Client: An isoleucine ringed by binder side chains marks the site on our target, a response regulatory domain-containing protein from Leptospira.

Target: MNFWLIDDDTIYIMIAKRFLAKDGRTKKLRDFQDGEVALKQLQTLSTNSEELPDAILLDINMPFMDGWQFLDEFKKIQGGLAKKITIFMVSSSVDERDIVKANSFPEVKGYLSKPLTQDHIQRLYNDLT

Starting minibinder: MRYLTEEELIELLARDPERLEREIEEYYRRRGRYNERYVRETLEQLRAAFADDIELLRRFRRR

In silico complex, binder last:
Amino acid sequence: MNFWLIDDDTIYIMIAKRFLAKDGRTKKLRDFQDGEVALKQLQTLSTNSEELPDAILLDINMPFMDGWQFLDEFKKIQGGLAKKITIFMVSSSVDERDIVKANSFPEVKGYLSKPLTQDHIQRLYNDLT
Amino acid sequence: MRYLTEEELIELLARDPERLEREIEEYYRRRGRYNERYVRETLEQLRAAFADDIELLRRFRRR
Repeated sequence: MNFWLIDDDTIYIMIAKRFLAKDGRTKKLRDFQDGEVALKQLQTLSTNSEELPDAILLDINMPFMDGWQFLDEFKKIQGGLAKKITIFMVSSSVDERDIVKANSFPEVKGYLSKPLTQDHIQRLYNDLT
Repeated sequence: MRYLTEEELIELLARDPERLEREIEEYYRRRGRYNERYVRETLEQLRAAFADDIELLRRFRRR
């Protein structure tokens, strides 16, 4: 499994990368602190299924391009990507309106609260397999 | 503290966790996202994520 972490919180990224790297099913990890940069990378890699992520952990609250804006742009390009990408929304707060909104995007498989835990890693892999 | 290396993080977790807590508090305060419970939970997950590294460092009794 290839994972991308799109989150401007560097502490969260260190925790998430460490937990994912410990799992033997994790093949490649990349992190992006800017959703627009990540989106451009998806387009650059659009035909490269080996380098494209299988799953994205997407933070809602980011400067410039937030997680919702990222999802709106992702919907426009996903049909041209070499493989299906599953998204998990991530937030420091559990807001039911955000959960309902996340569920309106068919690409979104789940909603995770921060900080990421080892149990969250197991849920991610259960949902992806 | 905008970015710590994993080695610096492991060192602080093992030898000066109160300082690491203050660094994390400052990080979130500057971003307008400070929450005392969230900082405590974040430290807990940092300890869990790097538990083996912390144990290795303490076993060899290095600073």

Consultant: That is target Ile11, beside the acidic Asp8 and Asp9. Its helix also presents Met14, Ile15 and Arg18, and a nearby loop supplies Lys114 and Pro115. Every structure, gain, loss and tie here is computed, not measured.

Client: What do Tyr38Gly and Leu46Met do to the starting binder?

Consultant: Predicted affinity decreases. Glycine gives up the ring's packing against target Ser92, Lys114 and Pro115, while Met46 keeps target Ile15 but loses Ile11. Either loss could matter.

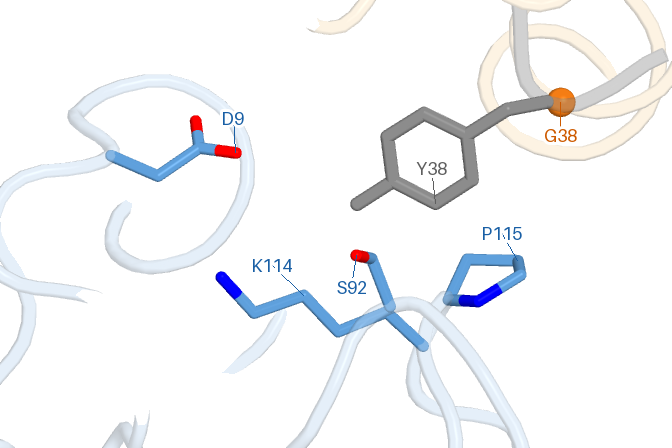
Tyr38Gly near target Ser92, Lys114 and Pro115, with the old side chain gray, the new orange and target residues blue. These views use one predicted model apiece and draw its polar contacts as dashes; the text follows the consensus of the predictions, so the two can differ.

Client: Arg31His with Leu46Ala?

Consultant: The predicted effect is neutral, so the start remains the running best. His31 drops the salt bridge to target Asp8, and Ala46 leaves Ile11. New bonds from binder Arg33 and Tyr38 to target Asp9 may compensate.

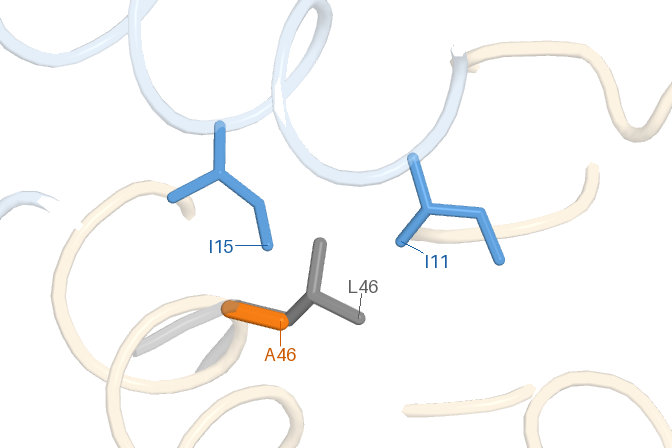
Leu46Ala beside target Ile11 and Ile15.

Client: Tyr3Ser and Tyr28Phe?

Consultant: This design is a poorer predicted binder. Position 3 has no lasting contact either way. Phe28 lacks the hydroxyl that bonds to target Asp9 and only grazes Asp9 and Ile11, the likelier cause.

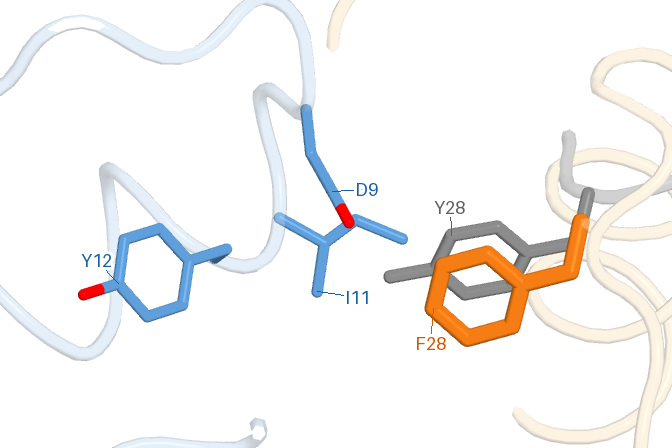
Tyr28Phe beside target Asp9, Ile11 and Tyr12.

Client: What about Arg31Gly and Ala49Tyr?

Consultant: The modelled interaction gets much weaker. The binder cannot be placed reliably, so its new contacts are unknown. Ala49 normally nestles against target Arg18 and Phe19, where a ring may not fit, and glycine may loosen the binder's second helix.

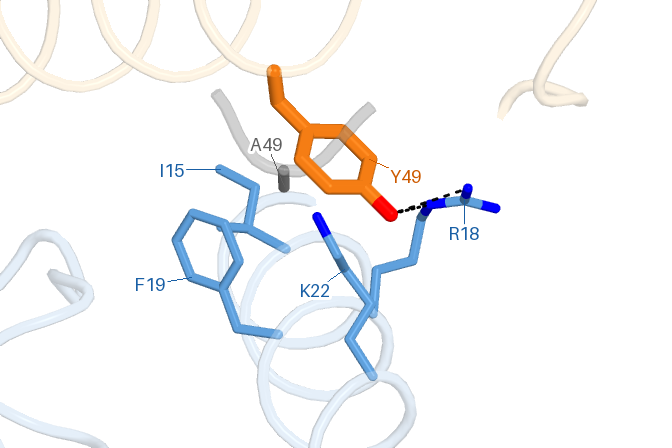
Ala49Tyr with target Arg18, Phe19 and Lys22.

Client: Tyr27Lys, Tyr38Ile and Ala49Leu?

Consultant: Predicted affinity decreases sharply. Lys27 trades hydrogen bonds to target Asp8 and Thr10, plus ring packing, for a salt bridge to Asp9. Ile38 retains only target Ser92, and Leu49 reaches Ile15 but loses the backbone bond to Lys22.

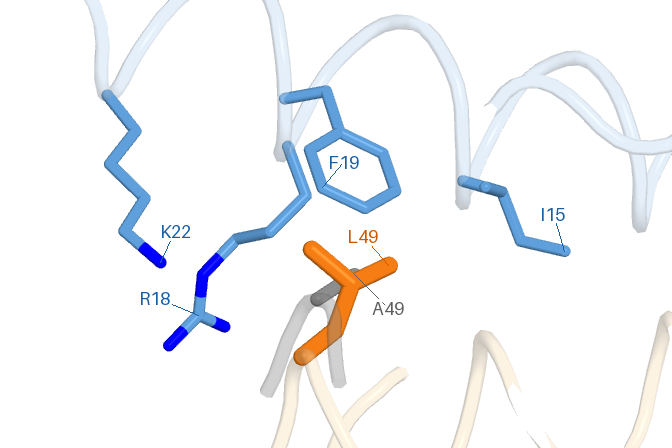
Ala49Leu among target Ile15, Arg18, Phe19 and Lys22.

Client: Leu4Phe, Arg33Met and Ala49Arg?

Consultant: The predicted effect is strongly negative, and no dependable pose emerges. Leu4 originally just brushes target Met14. Methionine cannot replace Arg33's salt bridge to target Asp8, and Arg49 would bring positive charge near target Arg18 and Lys22, though these explanations are conjecture.

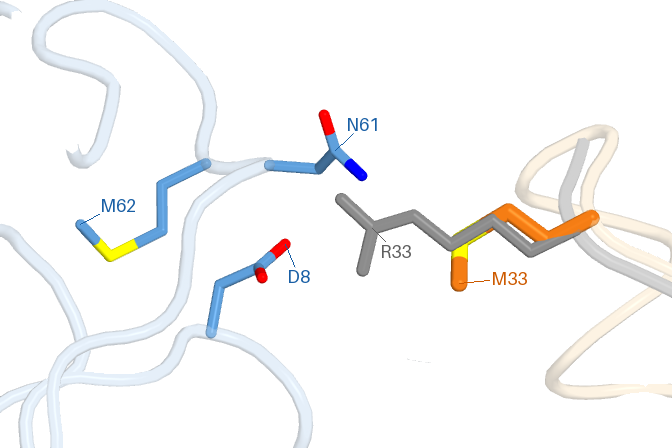
Arg33Met, laid onto the earlier design's pose, near target Asp8 and Asn61.

Client: How do Tyr38Leu and Gln45Glu fare?

Consultant: The modelled interaction gets weaker. Leu38 holds target Lys114 but loses Ser92 and Pro115, suggesting that leucine cannot span this patch. Glu45 keeps glutamine's contacts, while binder Arg33 loses its salt bridge to target Asp8.

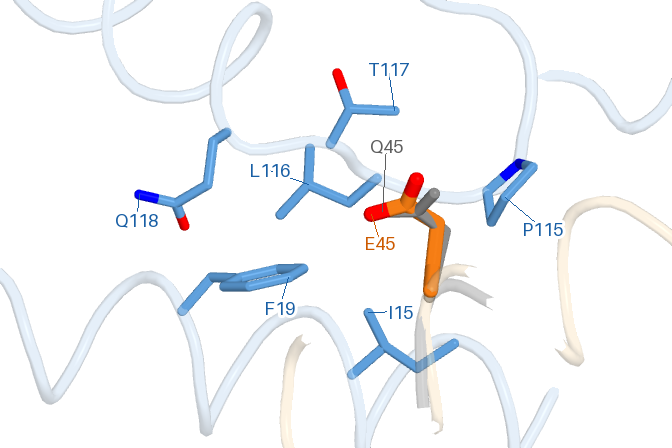
Gln45Glu near target Ile15, Pro115 and Thr117.

Client: Tyr28Phe again, now with Phe50Tyr?

Consultant: Predicted affinity decreases. Either ring at 50 rests against target Arg18, whereas Phe28 again loses the bond to target Asp9 and most of its packing. The repetition points to Tyr28's hydroxyl.

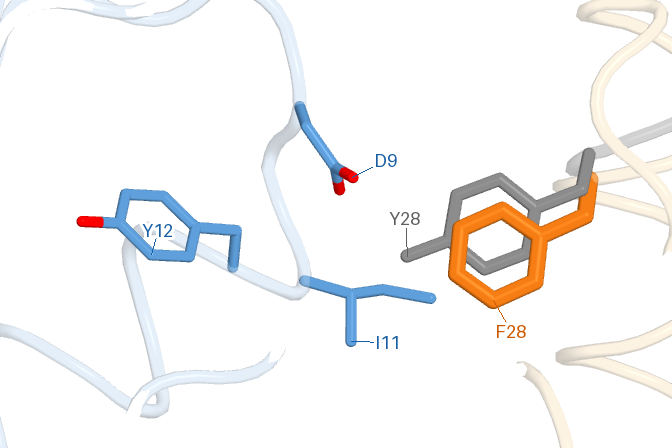
Tyr28Phe with target Asp9 and Ile11.

Client: Tyr27Glu, Tyr38Phe and Leu46Gln?

Consultant: They make a much poorer predicted binder. Glu27 loses tyrosine's hydrogen bonds and puts negative charge near the target's aspartates, probably a mismatch. Phe38 also lets go of target Ser92, and Gln46 of Ile11.

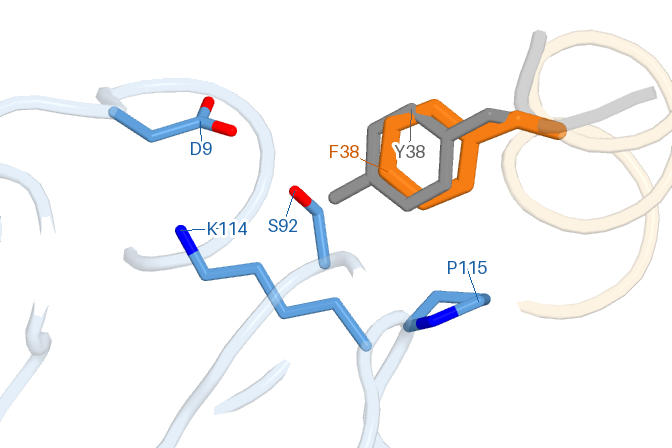
Tyr38Phe near target Ser92, Lys114 and Pro115.

Client: Arg2Pro, Arg31His and Tyr38His?

Consultant: Predicted affinity decreases greatly. Pro2 settles against target Thr10, but neither histidine keeps a stable contact. Since Arg31His is tolerated alongside Leu46Ala, suspicion falls more on losing Tyr38.

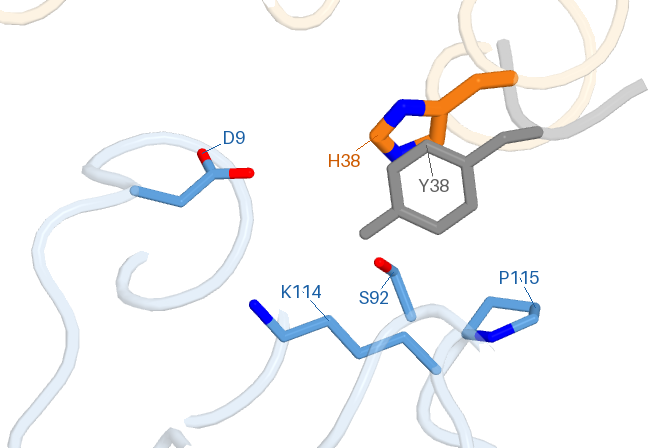
Tyr38His near target Ser92, Lys114 and Pro115.

Client: What about Leu9Tyr and Thr42Val?

Consultant: Predicted affinity increases, and this becomes the running best. Tyr9 lies against target Met14, as leucine does. Val42 packs against target Pro115, which threonine only skims; swapping a hydroxyl for a methyl plausibly suits that nonpolar ring. Binder Glu6 and Phe50 also gain contact with Met14, and Glu6 forms a salt bridge with target Arg18. Neither substitution can take sole credit.

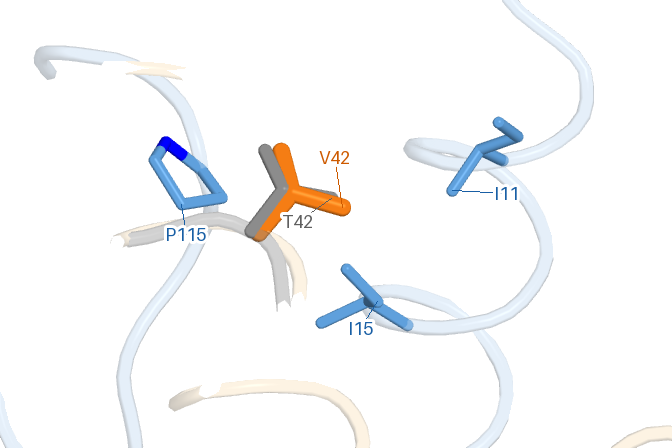
Thr42Val near target Ile11, Ile15 and Pro115.

Client: On that background, Tyr3Pro, Arg47Gln and Arg61Gly?

Consultant: The modelled interaction gets stronger, so all three join the running best. Position 3 touches target Thr10 before and after, and the other two make no persistent contact. The contacts do not explain this gain.

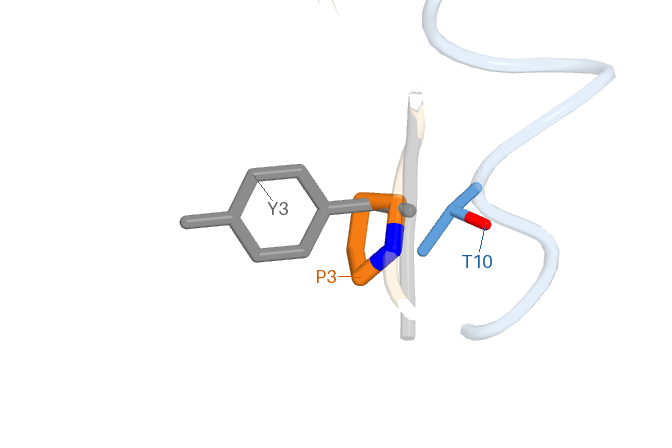
Tyr3Pro beside target Thr10.

Client: Tyr27His, Arg33Glu and Gln45Ala?

Consultant: Predicted affinity is about unchanged, and the running best stands. His27 keeps target Ile11 and bonds to Asp9 instead of Thr10. That may offset Glu33, which loses the bonds to target Asp8 and Asn61 and sits near the like-charged Asp9. Ala45 retains target Ile15 and Pro115 but not Thr117.

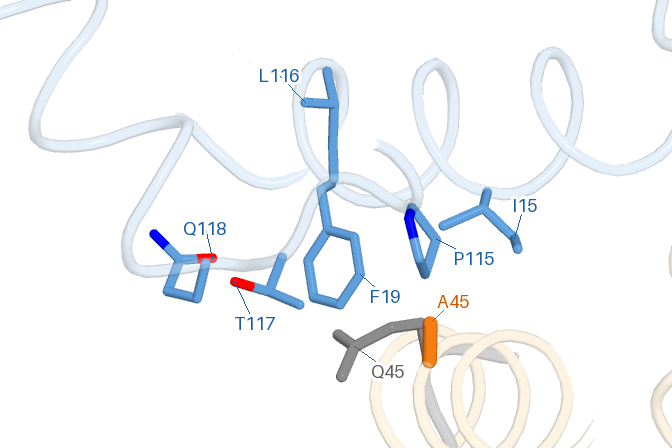
Gln45Ala near target Ile15, Pro115 and Thr117.

Client: And just Tyr27His with Arg33Glu?

Consultant: Again the predicted effect is neutral, and neither is kept. Both residues make the same exchanges as before. As these two designs differ only at 45, glutamine's reach to target Thr117 seems to add little.

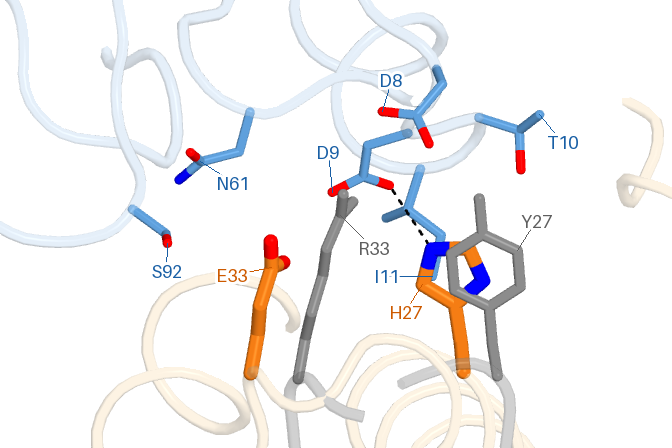
Tyr27His and Arg33Glu around target Asp8, Asp9, Thr10 and Asn61.

Client: Tyr9Trp and Arg31Tyr?

Consultant: This is a far poorer predicted binder. Trp9 adds target Ile11 to Met14, and Tyr31 hydrogen-bonds to target Asp8 without the salt bridge. Binder Pro3 and Tyr38 lose Thr10 and Ser92 respectively, so the bulky rings may shift the fit.

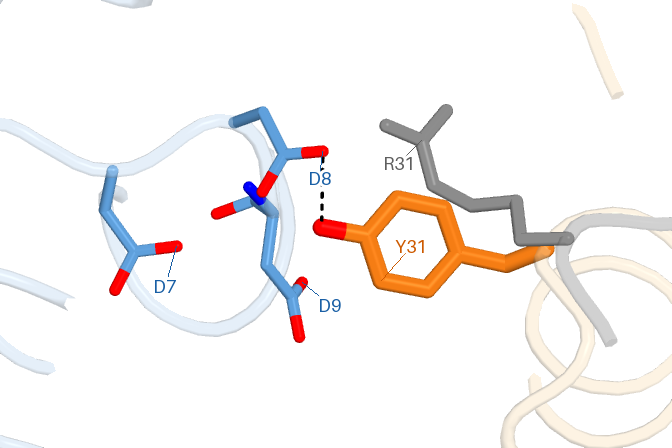
Arg31Tyr beside target Asp7, Asp8 and Asp9.

Client: Tyr27His, Glu44Arg and Leu46Ala?

Consultant: The predicted effect is negative. His27 again switches from target Thr10 to Asp9, position 44 stays uninvolved, and Ala46 keeps Ile15. Binder Tyr28 loses Ile11, Gln45 loses Ile15, and Ala49 its backbone bond to Arg18. Substitutions tolerated elsewhere may together loosen the packing.

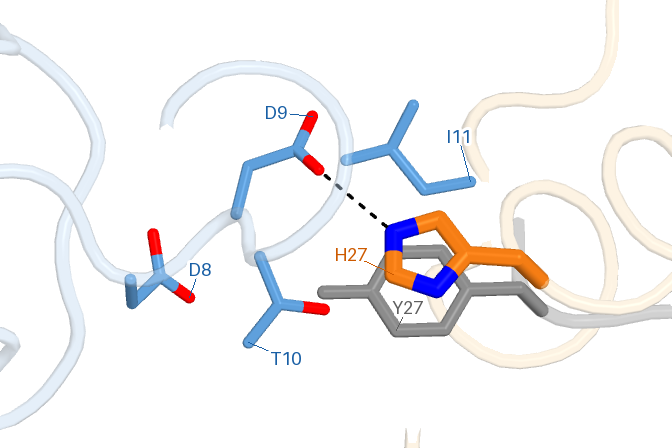
Tyr27His beside target Asp9, Thr10 and Ile11.

Client: Glu6Leu and Glu21Tyr?

Consultant: The modelled interaction gets weaker. Leu6 still meets target Met14 but cannot pair with Arg18. Position 21 has no regular target partner either way, so the lost salt bridge is the likelier reason.

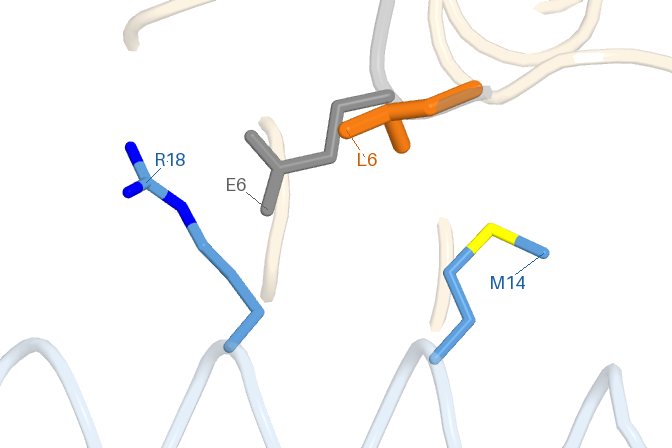
Glu6Leu beside target Met14 and Arg18.

Client: Pro3Leu and Tyr28Asn?

Consultant: Predicted affinity decreases steeply. Leu3 preserves the contact with target Thr10, but Asn28 appears too short to bond with Asp9 or cover Ile11. Binder Arg31 and Tyr38 pick up Asp9, apparently without making up the difference.

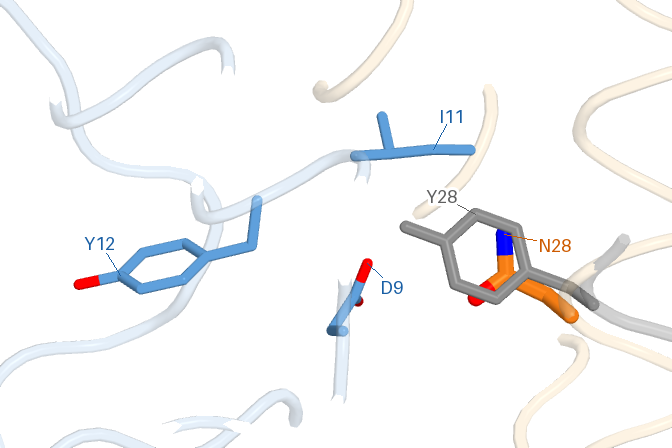
Tyr28Asn beside target Asp9, Ile11 and Tyr12.

Client: Which design comes out best overall?

Consultant: The one carrying Tyr3Pro, Leu9Tyr, Thr42Val, Arg47Gln and Arg61Gly. It is a far better predicted binder than the start, with a confidently modelled interface.

Final design: MRPLTEEEYIELLARDPERLEREIEEYYRRRGRYNERYVREVLEQLQAAFADDIELLRRFGRR

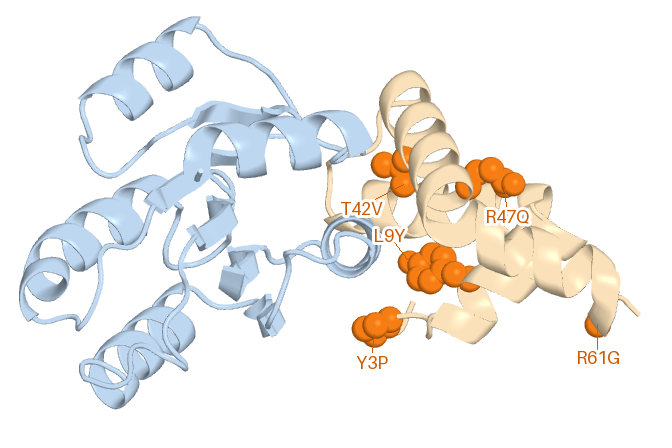
The final complex, with the target pale blue, the binder pale orange and side chains that differ from the start as orange spheres.

Client: So what does this target want from a binder?

Consultant: The predictions favor tyrosine at binder position 28, bonding to target Asp9 while covering Ile11, and at 38, spanning target Ser92, Lys114 and Pro115. They also favor a small Ala49 against target Arg18 and Phe19, an acidic Glu6 paired with Arg18, and the combination of Tyr9 on target Met14 with Val42 on Pro115. Near the target's aspartates, position 27 suits a hydrogen-bonding ring, while binder Arg31 and Arg33 supply salt bridges that some combinations can spare.

They disfavor replacing Tyr28 or Tyr38, enlarging Ala49, putting lysine or glutamate at 27, and pairing Trp9 with Tyr31. Because the substitutions come in groups, each of these preferences is an inference.